Interviewer: The target is the bacterial ribosomal silencing factor RsfS: MAKAEAHLALSRLDDPRRQAARARTRTGDPEATARRAAAAALEKKAGDVVLIDLRKHSSYADFLVVCSGTNDRQLEAIAEGVEKTLRESGERPIGSEGARGGRWVLLDFGDVVVHVFAEDERAYYDLEGLWSDAPVEHVGGSV

The starting design is a 90-residue minibinder: PSYPGFLMVIIYLFAILKPEIAKSPELEELLLEIRANPDPEKAKEARKIVEGKSEAGVKLLKLLEKEEVSDEEFHKTMDEVIEMAKKERQ

Predicted complex (target, then binder):
């Protein structure tokens, strides 16, 4: 099961940048991992949840998940919810940044990286603009 | 070493250095190795590759060359790089 997913990741080796990406911790199905993270964020009422598909644009990661919270408690709840849901799927973070600072939280799952922002910080750092040449999908619609 | 916002710096580097990364497998490998483990010496090697090619890249790599980075220095550098990125998108 995990071995089949590792072989799928190896089938992406026709791009040299994909080969370098395999030096980092791999998820068996990065798109499914990104979608689970997005769903977990939505369960915590995260705003404007998007998937940025980097698979043909960078060796940094396969997907970024970007979302917003309206206050520090919600930002923490979103980040904790994502981490818990992915851990229950057997996916453990390599690391995290910014959780105590509150307004920008990064959860690194290797092939998938999750960014939880306060709204002002999201606009300021503008990862979506930085990666505007990559496909973007809005998940679940914001309210 | 202390690197507030380390992975944010790395994602910015991958975004702004895309042309240089495409031209240099060595640069790409250095950045991936730094992403896995902070390494000031590899950051210095990467900066030498991009000197004269990307002012924003040089600024970010100079942060990664340090043993410690204060919150103030991190935010100052990020402010400068974000301004450069906004100008390029206008």
């Amino acid at each position: 099961m995990a071995k089949a997913e590792a072989h799928l990741a190896l089938s992406r080796l026709d791009d040299p940048r994909r080969q370098a990406a395999r030096a980092r911790t791999r998820t068996g199905d990065p798109e499914a991992t990104a979608r689970r993270a997005a769903a977990a964020a939505l369960e915590k009422k995260a705003g404007d949840v998007v998937l940025i598909d980097l698979r043909k644009h960078s060796s940094y990661a396969d997907f970024l998940v970007v979302c917003s919270g309206t206050n520090d408690r919600q930002l923490e709840a979103i980040a904790e919810g994502v981490e818990k849901t992915l851990r229950e799927s057997g996916e453990r973070p390599i690391g995290s940044e910014g959780a105590r600072g509150g307004r920008w939280v990064l959860l690194d799952f290797g092939d998938v990286v999750v960014h939880v922002f306060a709204e002002d910080e999201r606009a300021y750092y503008d990862l979506e603009g930085l990666w505007s040449d990559a496909p973007v999908e809005h998940v679940g619609g914001s309210v | 070493p202390s690197y507030p916002g380390f992975l944010m710096v790395i994602i910015y580097l991958f975004a702004i250095l895309k042309p240089e990364i495409a031209k240099s497998p060595e640069l790409e490998e250095l950045l991936l190795e730094i992403r896995a483990n902070p390494d000031p010496e590899k950051a210095k090697e990467a900066r030498k590759i991009v000197e004269g090619k990307s002012e924003a890249g040089v600024k970010l790599l100079k942060l990664l060359e340090k043993e410690e980075v204060s919150d103030e220095e991190f935010h100052k550098t990020m402010d400068e790089v974000i301004e450069m990125a906004k100008k390029e998108r206008q």

Where do they meet?

Designer: Binder helix 1 lies across target strands carrying E97, W104, L106 and F117, between the target's Y60 loop and its Y124 to W131 stretch. Binder helix 2 reaches the target's S59, Y60 and D108, while helix 5 meets its Y124, Y125 and D126. Every structure, gain, loss and tie here is a computational estimate, with nothing measured.

Interviewer: Each step mutates the reference, the best design so far. What is the net effect of I10V/A15M/L32R?

Designer: A large predicted loss. In helix 1, V10 still meets target Y60, and M15 still meets target L130 and W131. In helix 2, R32 gives up leucine's contact with target A20. The binder shifts, and its K18 leaves target W131. No single mutation can be blamed.

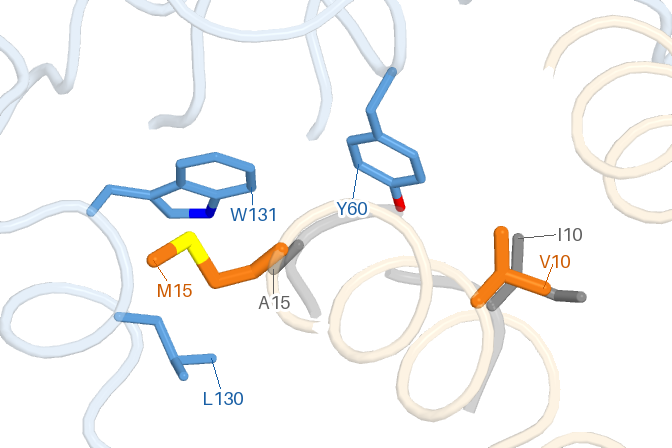
A15M and I10V beside target Y60, L130 and W131, with old side chains gray, new ones orange and target residues blue. Only one of the repeated predictions is pictured each time, with dashes for its possible hydrogen bonds; the text goes by what most predictions agree on, which may be fewer bonds.

Interviewer: How would F6L/A15P/R89K change engagement with the target?

Designer: Predicted engagement is about unchanged, so the reference stays. L6 keeps the hydrogen bond to target E97, which uses the binder's backbone. P15 still touches target L130 and W131, although proline usually strains a helix. K89 loses the salt bridge to target D126, while binder K18 trades target W131 for a hydrogen bond to H57's backbone.

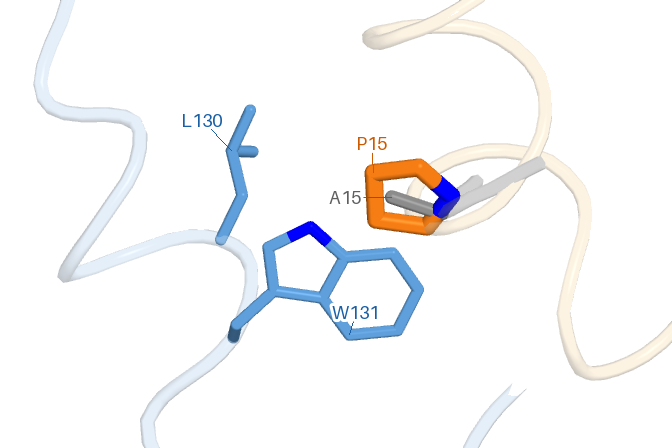
A15P beside target L130 and W131.

Interviewer: Would you expect K18L/D79V to loosen the binder's hold?

Designer: Yes, the modelled hold loosens. Binder K18 rests on target W131 and pairs with D133, whereas leucine only grazes H57. In helix 5, V79 touches target Y124 but cannot make aspartate's hydrogen bond. Giving up these polar partners probably accounts for the loss.

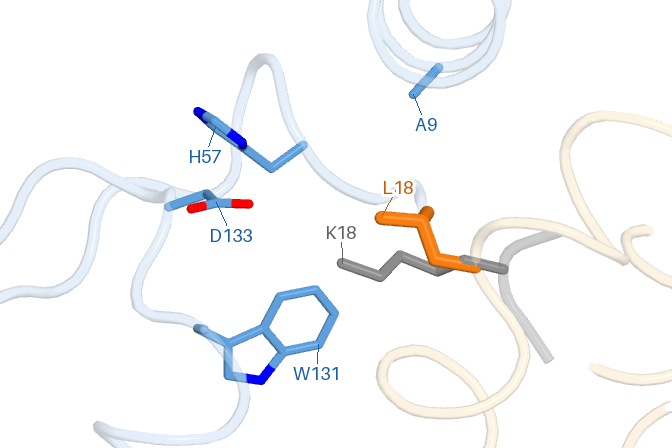
K18L with target A9, H57, W131 and D133.

Interviewer: How should Y12W/A15V/R35M rank against the reference?

Designer: Far below it in predicted binding. W12 keeps the packing on target Y125, L127 and L130 but loses tyrosine's hydrogen bond to Y125's backbone. V15 keeps alanine's partners. In helix 2, R35 bonds to the backbone of target Y60 and G110 and pairs with D108. Methionine can do neither, and the binder moves.

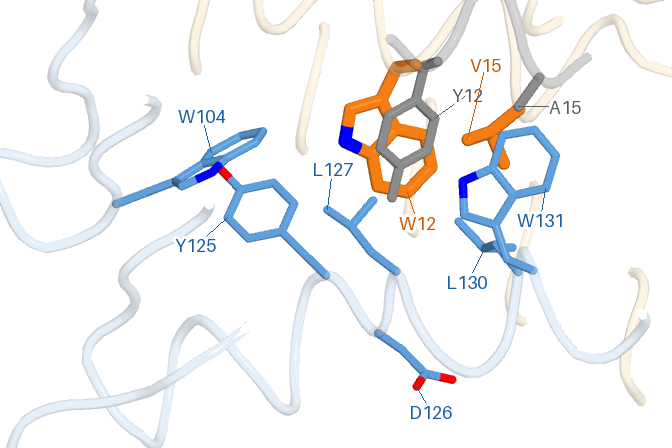
Y12W and A15V with target W104, Y125, L127, L130 and W131.

Interviewer: Does F14K/R89K raise, lower or preserve binding?

Designer: It lowers predicted binding sharply. Binder F14 sits against target Y60 and W131. Lysine keeps Y60 and bonds to S59, but loses W131, and nearby binder K18 loses its partners too. K89 exchanges target D126 for G129's backbone. Since R89K also appears in a neutral step, I suspect the missing ring.

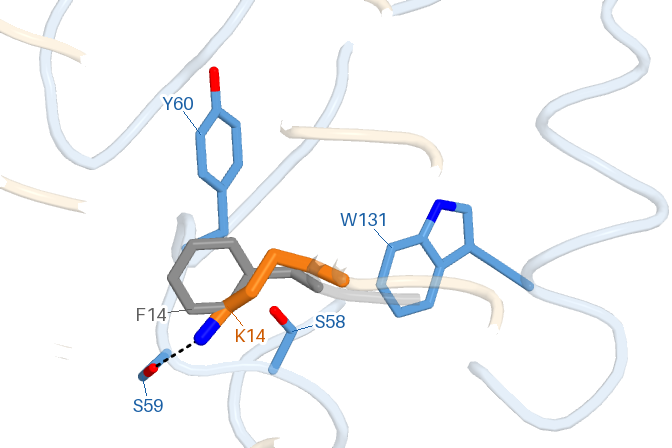
F14K with target S58, S59, Y60 and W131.

Interviewer: What does M8S/I82F do to binding overall?

Designer: The prediction is a net loss. Binder M8 reaches into a largely nonpolar patch of target W104, H115, F117 and L127. Serine bonds to E97 but retains only W104 from that patch. F82 keeps isoleucine's partners, target Y124 and Y125, so the vacated patch is the likelier cause.

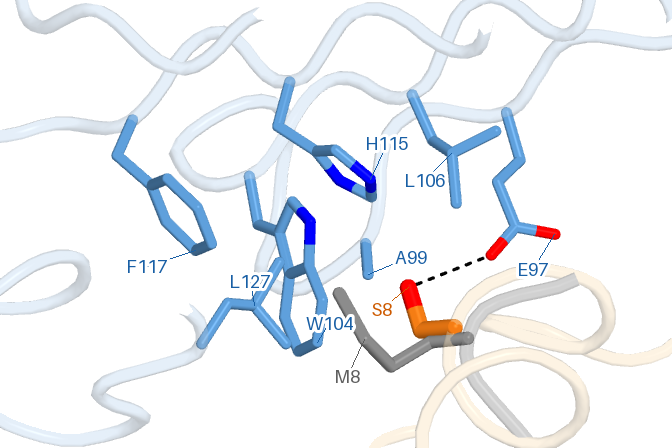
M8S with target E97, W104, H115, F117 and L127.

Interviewer: How would E28R/F74L affect engagement?

Designer: It weakens in the model. Binder E28, in helix 2, hydrogen-bonds to target S59, and arginine bonds to the backbone of S58 and S59 instead. L74 loses phenylalanine's faint contact with target W104 and Y125. The binder repositions, but these contacts don't clearly explain the decline.

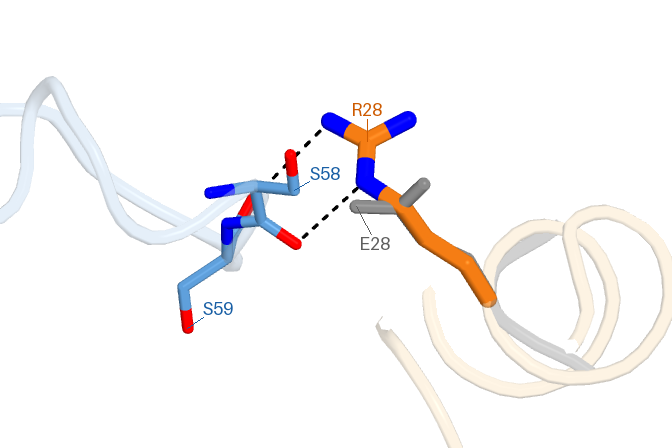
E28R beside target S58 and S59, with the old binder laid onto the new pose.

Interviewer: Would L7R/F14L loosen the hold?

Designer: Yes, it is predicted to. R7 keeps leucine's contacts with target E97 and L106 and adds salt bridges to E97 and D108. L14 still touches target Y60 and W131, while binder M8 loses target F117. The bridges may not repay the cost of stripping water from charges, or leucine may fit less well than F14's ring.

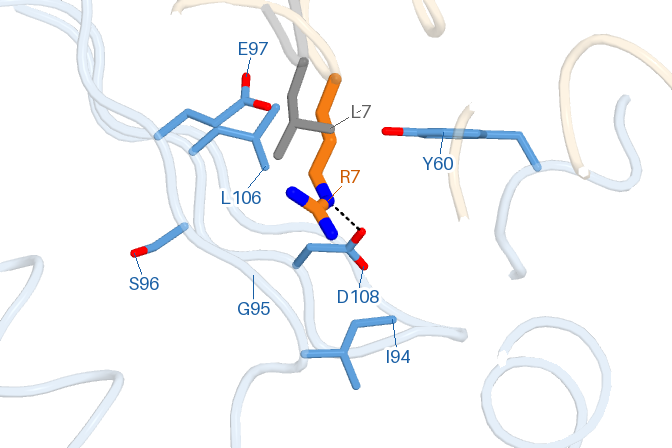
L7R with target G95, E97, L106 and D108.

Interviewer: Where does R35F/I82V rank?

Designer: About level with the reference in predicted binding, so it isn't adopted. F35 loses arginine's hydrogen bonds and salt bridge but lies against target Y60, and V82 keeps target Y124 and Y125. The binder shifts, taking its M8 from target F117 toward E97, G98 and A99. Aromatic packing may compensate for the lost bonds.

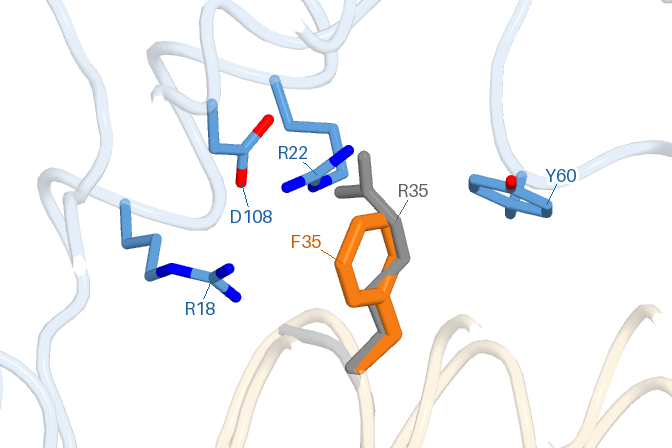
R35F with target R18, R22, Y60 and D108, with the old binder laid onto the new pose.

Interviewer: Is binding raised, lowered or preserved by R35L/I82Y?

Designer: Greatly lowered, by prediction. L35 loses all of arginine's partners and touches target W131 instead. Y82 leaves target Y124 and Y125 for R100. Binder M8 moves much as in the previous step, but here helices 2 and 5 both give up their usual footing, which may explain the difference.

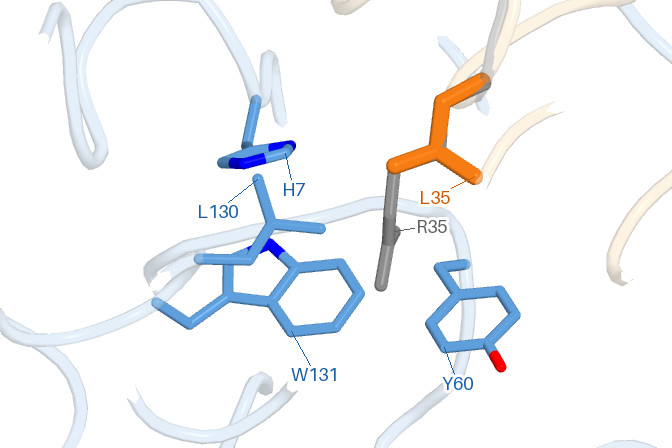
R35L with target H7, Y60, L130 and W131, with the old binder laid onto the new pose.

Interviewer: What is the net effect of I11N/H75F?

Designer: A predicted gain, and this becomes the reference. N11 gives up isoleucine's contacts with target L64 and L127, keeps Y60 and hydrogen-bonds to W131. In helix 5, H75 only brushes target Y125, whereas F75 settles against Y124. Binder L7 also gains a backbone hydrogen bond to target Y60. Either mutation could be responsible.

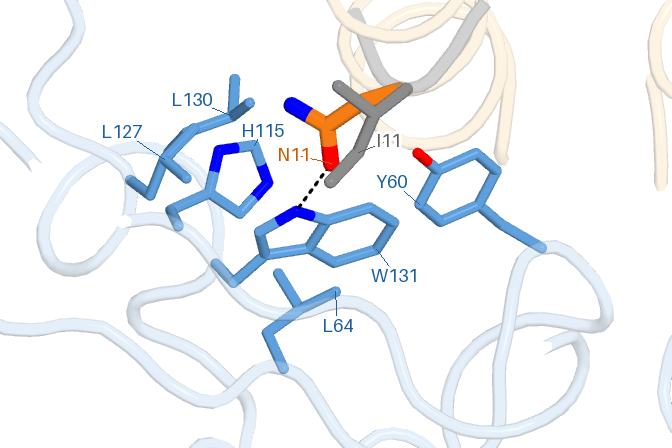
I11N with target Y60, L64, L127 and W131.

Interviewer: How would F14M/R35S change engagement from there?

Designer: The model has it weakening. M14 keeps target Y60 but loses W131. S35 also touches Y60, but is too short to reproduce arginine's polar network. The binder shifts and L7's new backbone bond disappears. Both mutations plausibly reduce the grip around target Y60.

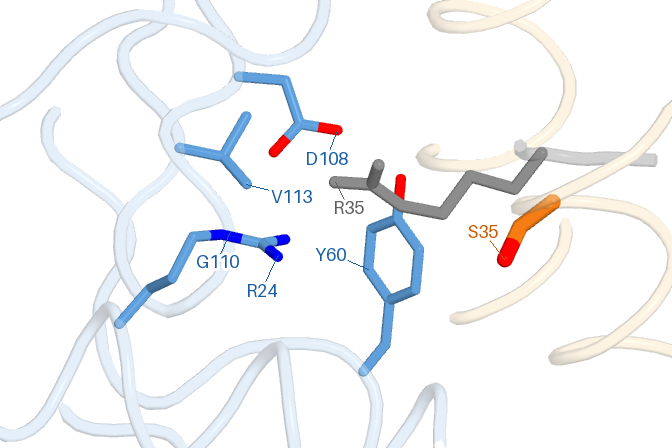
R35S with target Y60, D108 and G110.

Interviewer: Would you expect Y12R/E28S/R35G to loosen the hold?

Designer: Yes, the predicted loosening is large. R12 keeps the bond to target Y125's backbone and the contact with L130, and S28 still bonds to target S59. G35 has no side chain and loses every partner as the binder moves. That is the clearest damage, and glycine may also destabilize helix 2.

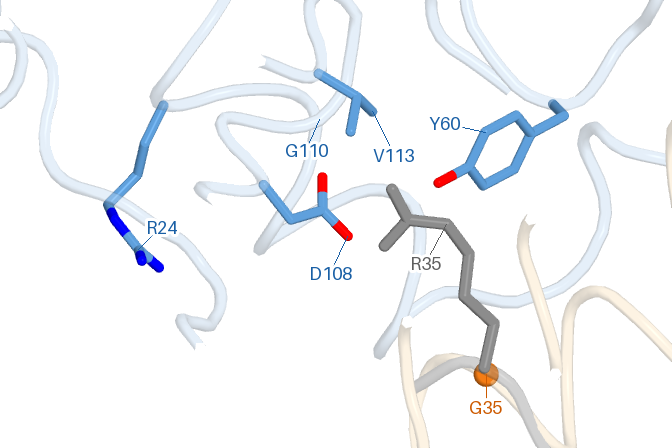
R35G with target Y60, D108 and G110.

Interviewer: How does L7Y/R35E rank?

Designer: Far below the reference in computed binding. Y7 hydrogen-bonds to target R18 and D108 but loses the backbone bond to Y60. E35 forms salt bridges with target R18 and R22, yet puts a negative charge beside D108. The binder shifts, and its M8 leaves target F117, Y125 and L127. Repulsion and lost packing probably outweigh the new bonds.

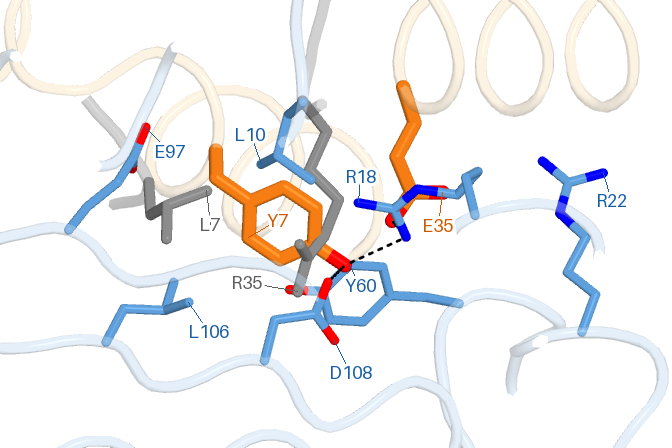
L7Y and R35E with target R18, R22, Y60 and D108.

Interviewer: Does F6K/R35L raise, lower or preserve binding?

Designer: It lowers predicted binding greatly. K6 retains the backbone bond to target E97. L35 touches target Y60 without arginine's polar bonds, and the shifted binder's M8 loses target L127. Both steps containing R35L fare badly, suggesting that leucine is a poor substitute, though it is never tried alone.

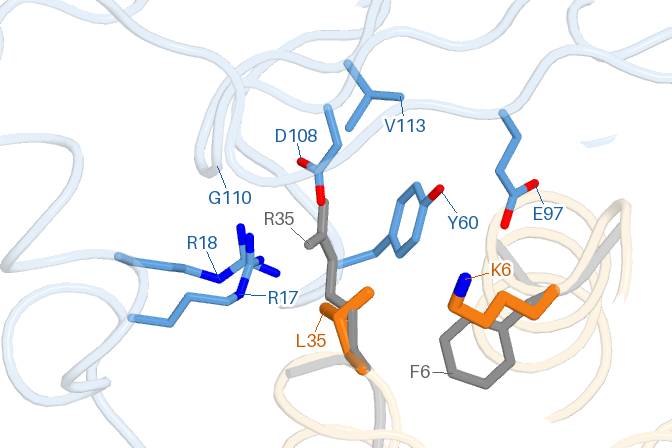
R35L and F6K with target Y60, E97, D108 and G110.

Interviewer: What is the overall effect of I10A/R89P?

Designer: A computed loss. A10 no longer reaches target Y60. P89, near the end of helix 5, loses arginine's salt bridge to target D126 and its contacts with G129. The binder shifts, and losing support in two separate places is a plausible reason for the decline.

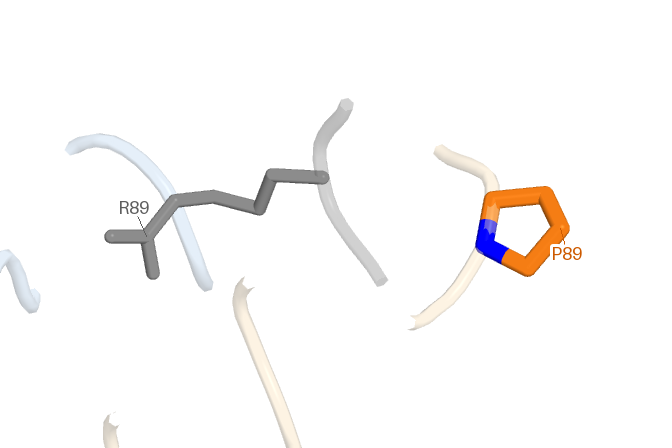
R89P, with the old binder laid onto the new pose and no target residue close enough to be drawn.

Interviewer: How would P4K/N11A alter engagement?

Designer: Predicted engagement is about the same, and the reference stays. K4 loses proline's light touch on target W104. A11 keeps target Y60 but cannot bond to W131. The binder shifts, and its L7 gains target G95 and S96. N11's hydrogen bond therefore looks dispensable, at least in this combination.

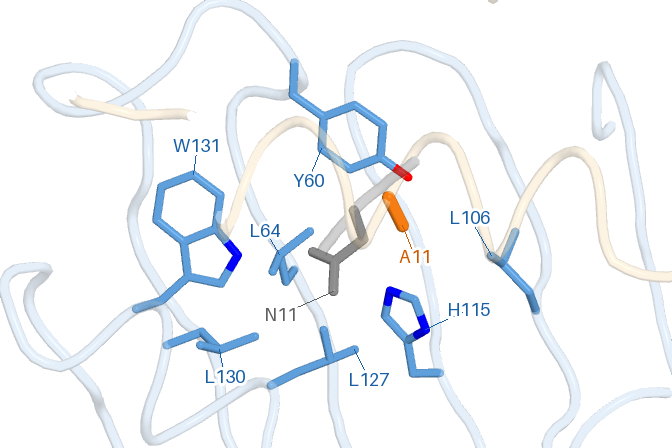
N11A with target Y60, L64, L127 and W131.

Interviewer: Would M8N/Y12R/A36I loosen the hold?

Designer: Yes, substantially in the prediction. N8 keeps only target W104, losing F117, Y125 and L127. R12 keeps tyrosine's partners, and I36 merely grazes target R24. As the binder moves, its F75, M78 and D79 lose contacts with target Y124. A short polar residue again seems unsuited to position 8, though Y12R may contribute.

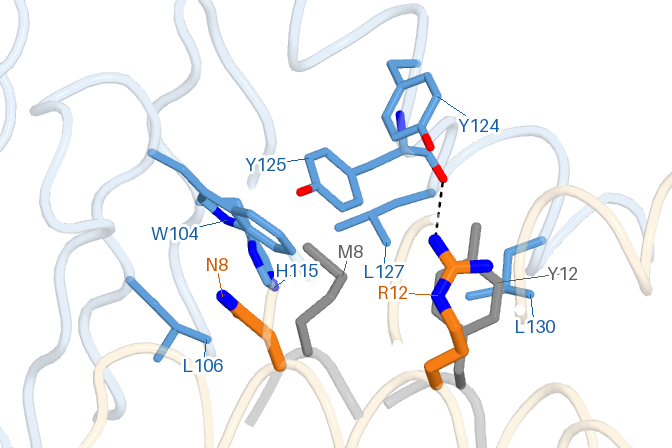
M8N and Y12R with target W104, Y124, Y125, L127 and L130.

Interviewer: How should G5Q/P19D/E29K rank?

Designer: Above the reference in predicted binding, so it is adopted. Q5 only brushes target W104, and positions 19 and 29 have no lasting target contact before or after. The binder shifts: its Y3 now lies on target G95, E97 and L106, while F6 and L7 lose their backbone bonds to E97. Replacing glycine and proline might reshape helix 1, but any such effect is indirect and can't be assigned to one mutation.

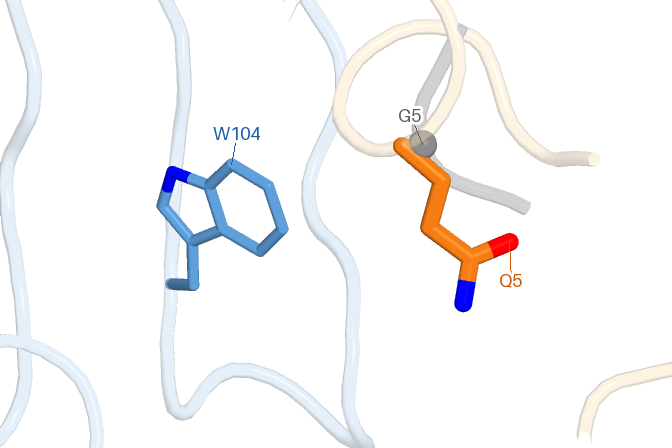
G5Q beside target W104, with the old binder laid onto the new pose.

Interviewer: Which design is best overall?

Designer: That one, carrying G5Q/I11N/P19D/E29K/H75F. Its modelled interface is confident, and its predicted binding is far better than the start's: PSYPQFLMVINYLFAILKDEIAKSPELEKLLLEIRANPDPEKAKEARKIVEGKSEAGVKLLKLLEKEEVSDEEFFKTMDEVIEMAKKERQ

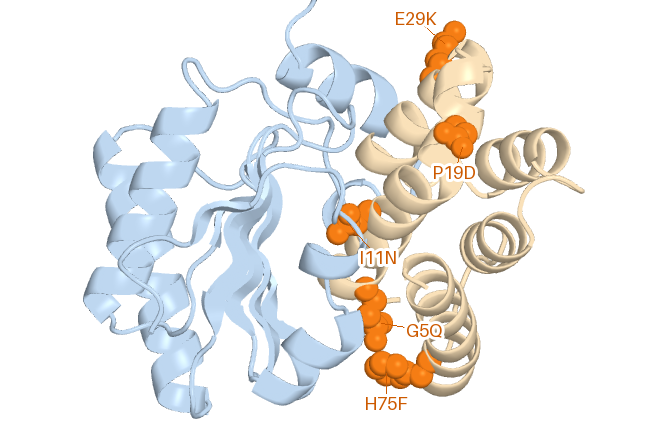
The whole final complex, with the target pale blue, the binder pale orange and side chains that differ from the start as orange spheres.

Interviewer: What does this target want from a binder?

Designer: The predictions favor a largely nonpolar face on helix 1, bearing in mind that every step combines mutations. Binder Y3, P4 and L7 cover the strands around target L106. Position 8 suits a long nonpolar chain that reaches target W104 and L127. I10 and aromatic F14 meet target Y60, with F14 also on W131. Y12 bonds to target Y125's backbone, and every step replacing it fares badly. Position 11 accepts asparagine or alanine.

On helix 2, they favor R35 for target Y60, G110 and D108, with phenylalanine the only replacement seen in a neutral step. On helix 5, they favor F75, M78 and I82 against target Y124, with D79 bonding to it and R89 pairing with D126.

They argue against short polar residues at binder position 8, losing the ring at 14, and small, aliphatic or acidic residues at 35. Added salt bridges alone are no assurance of better predicted binding.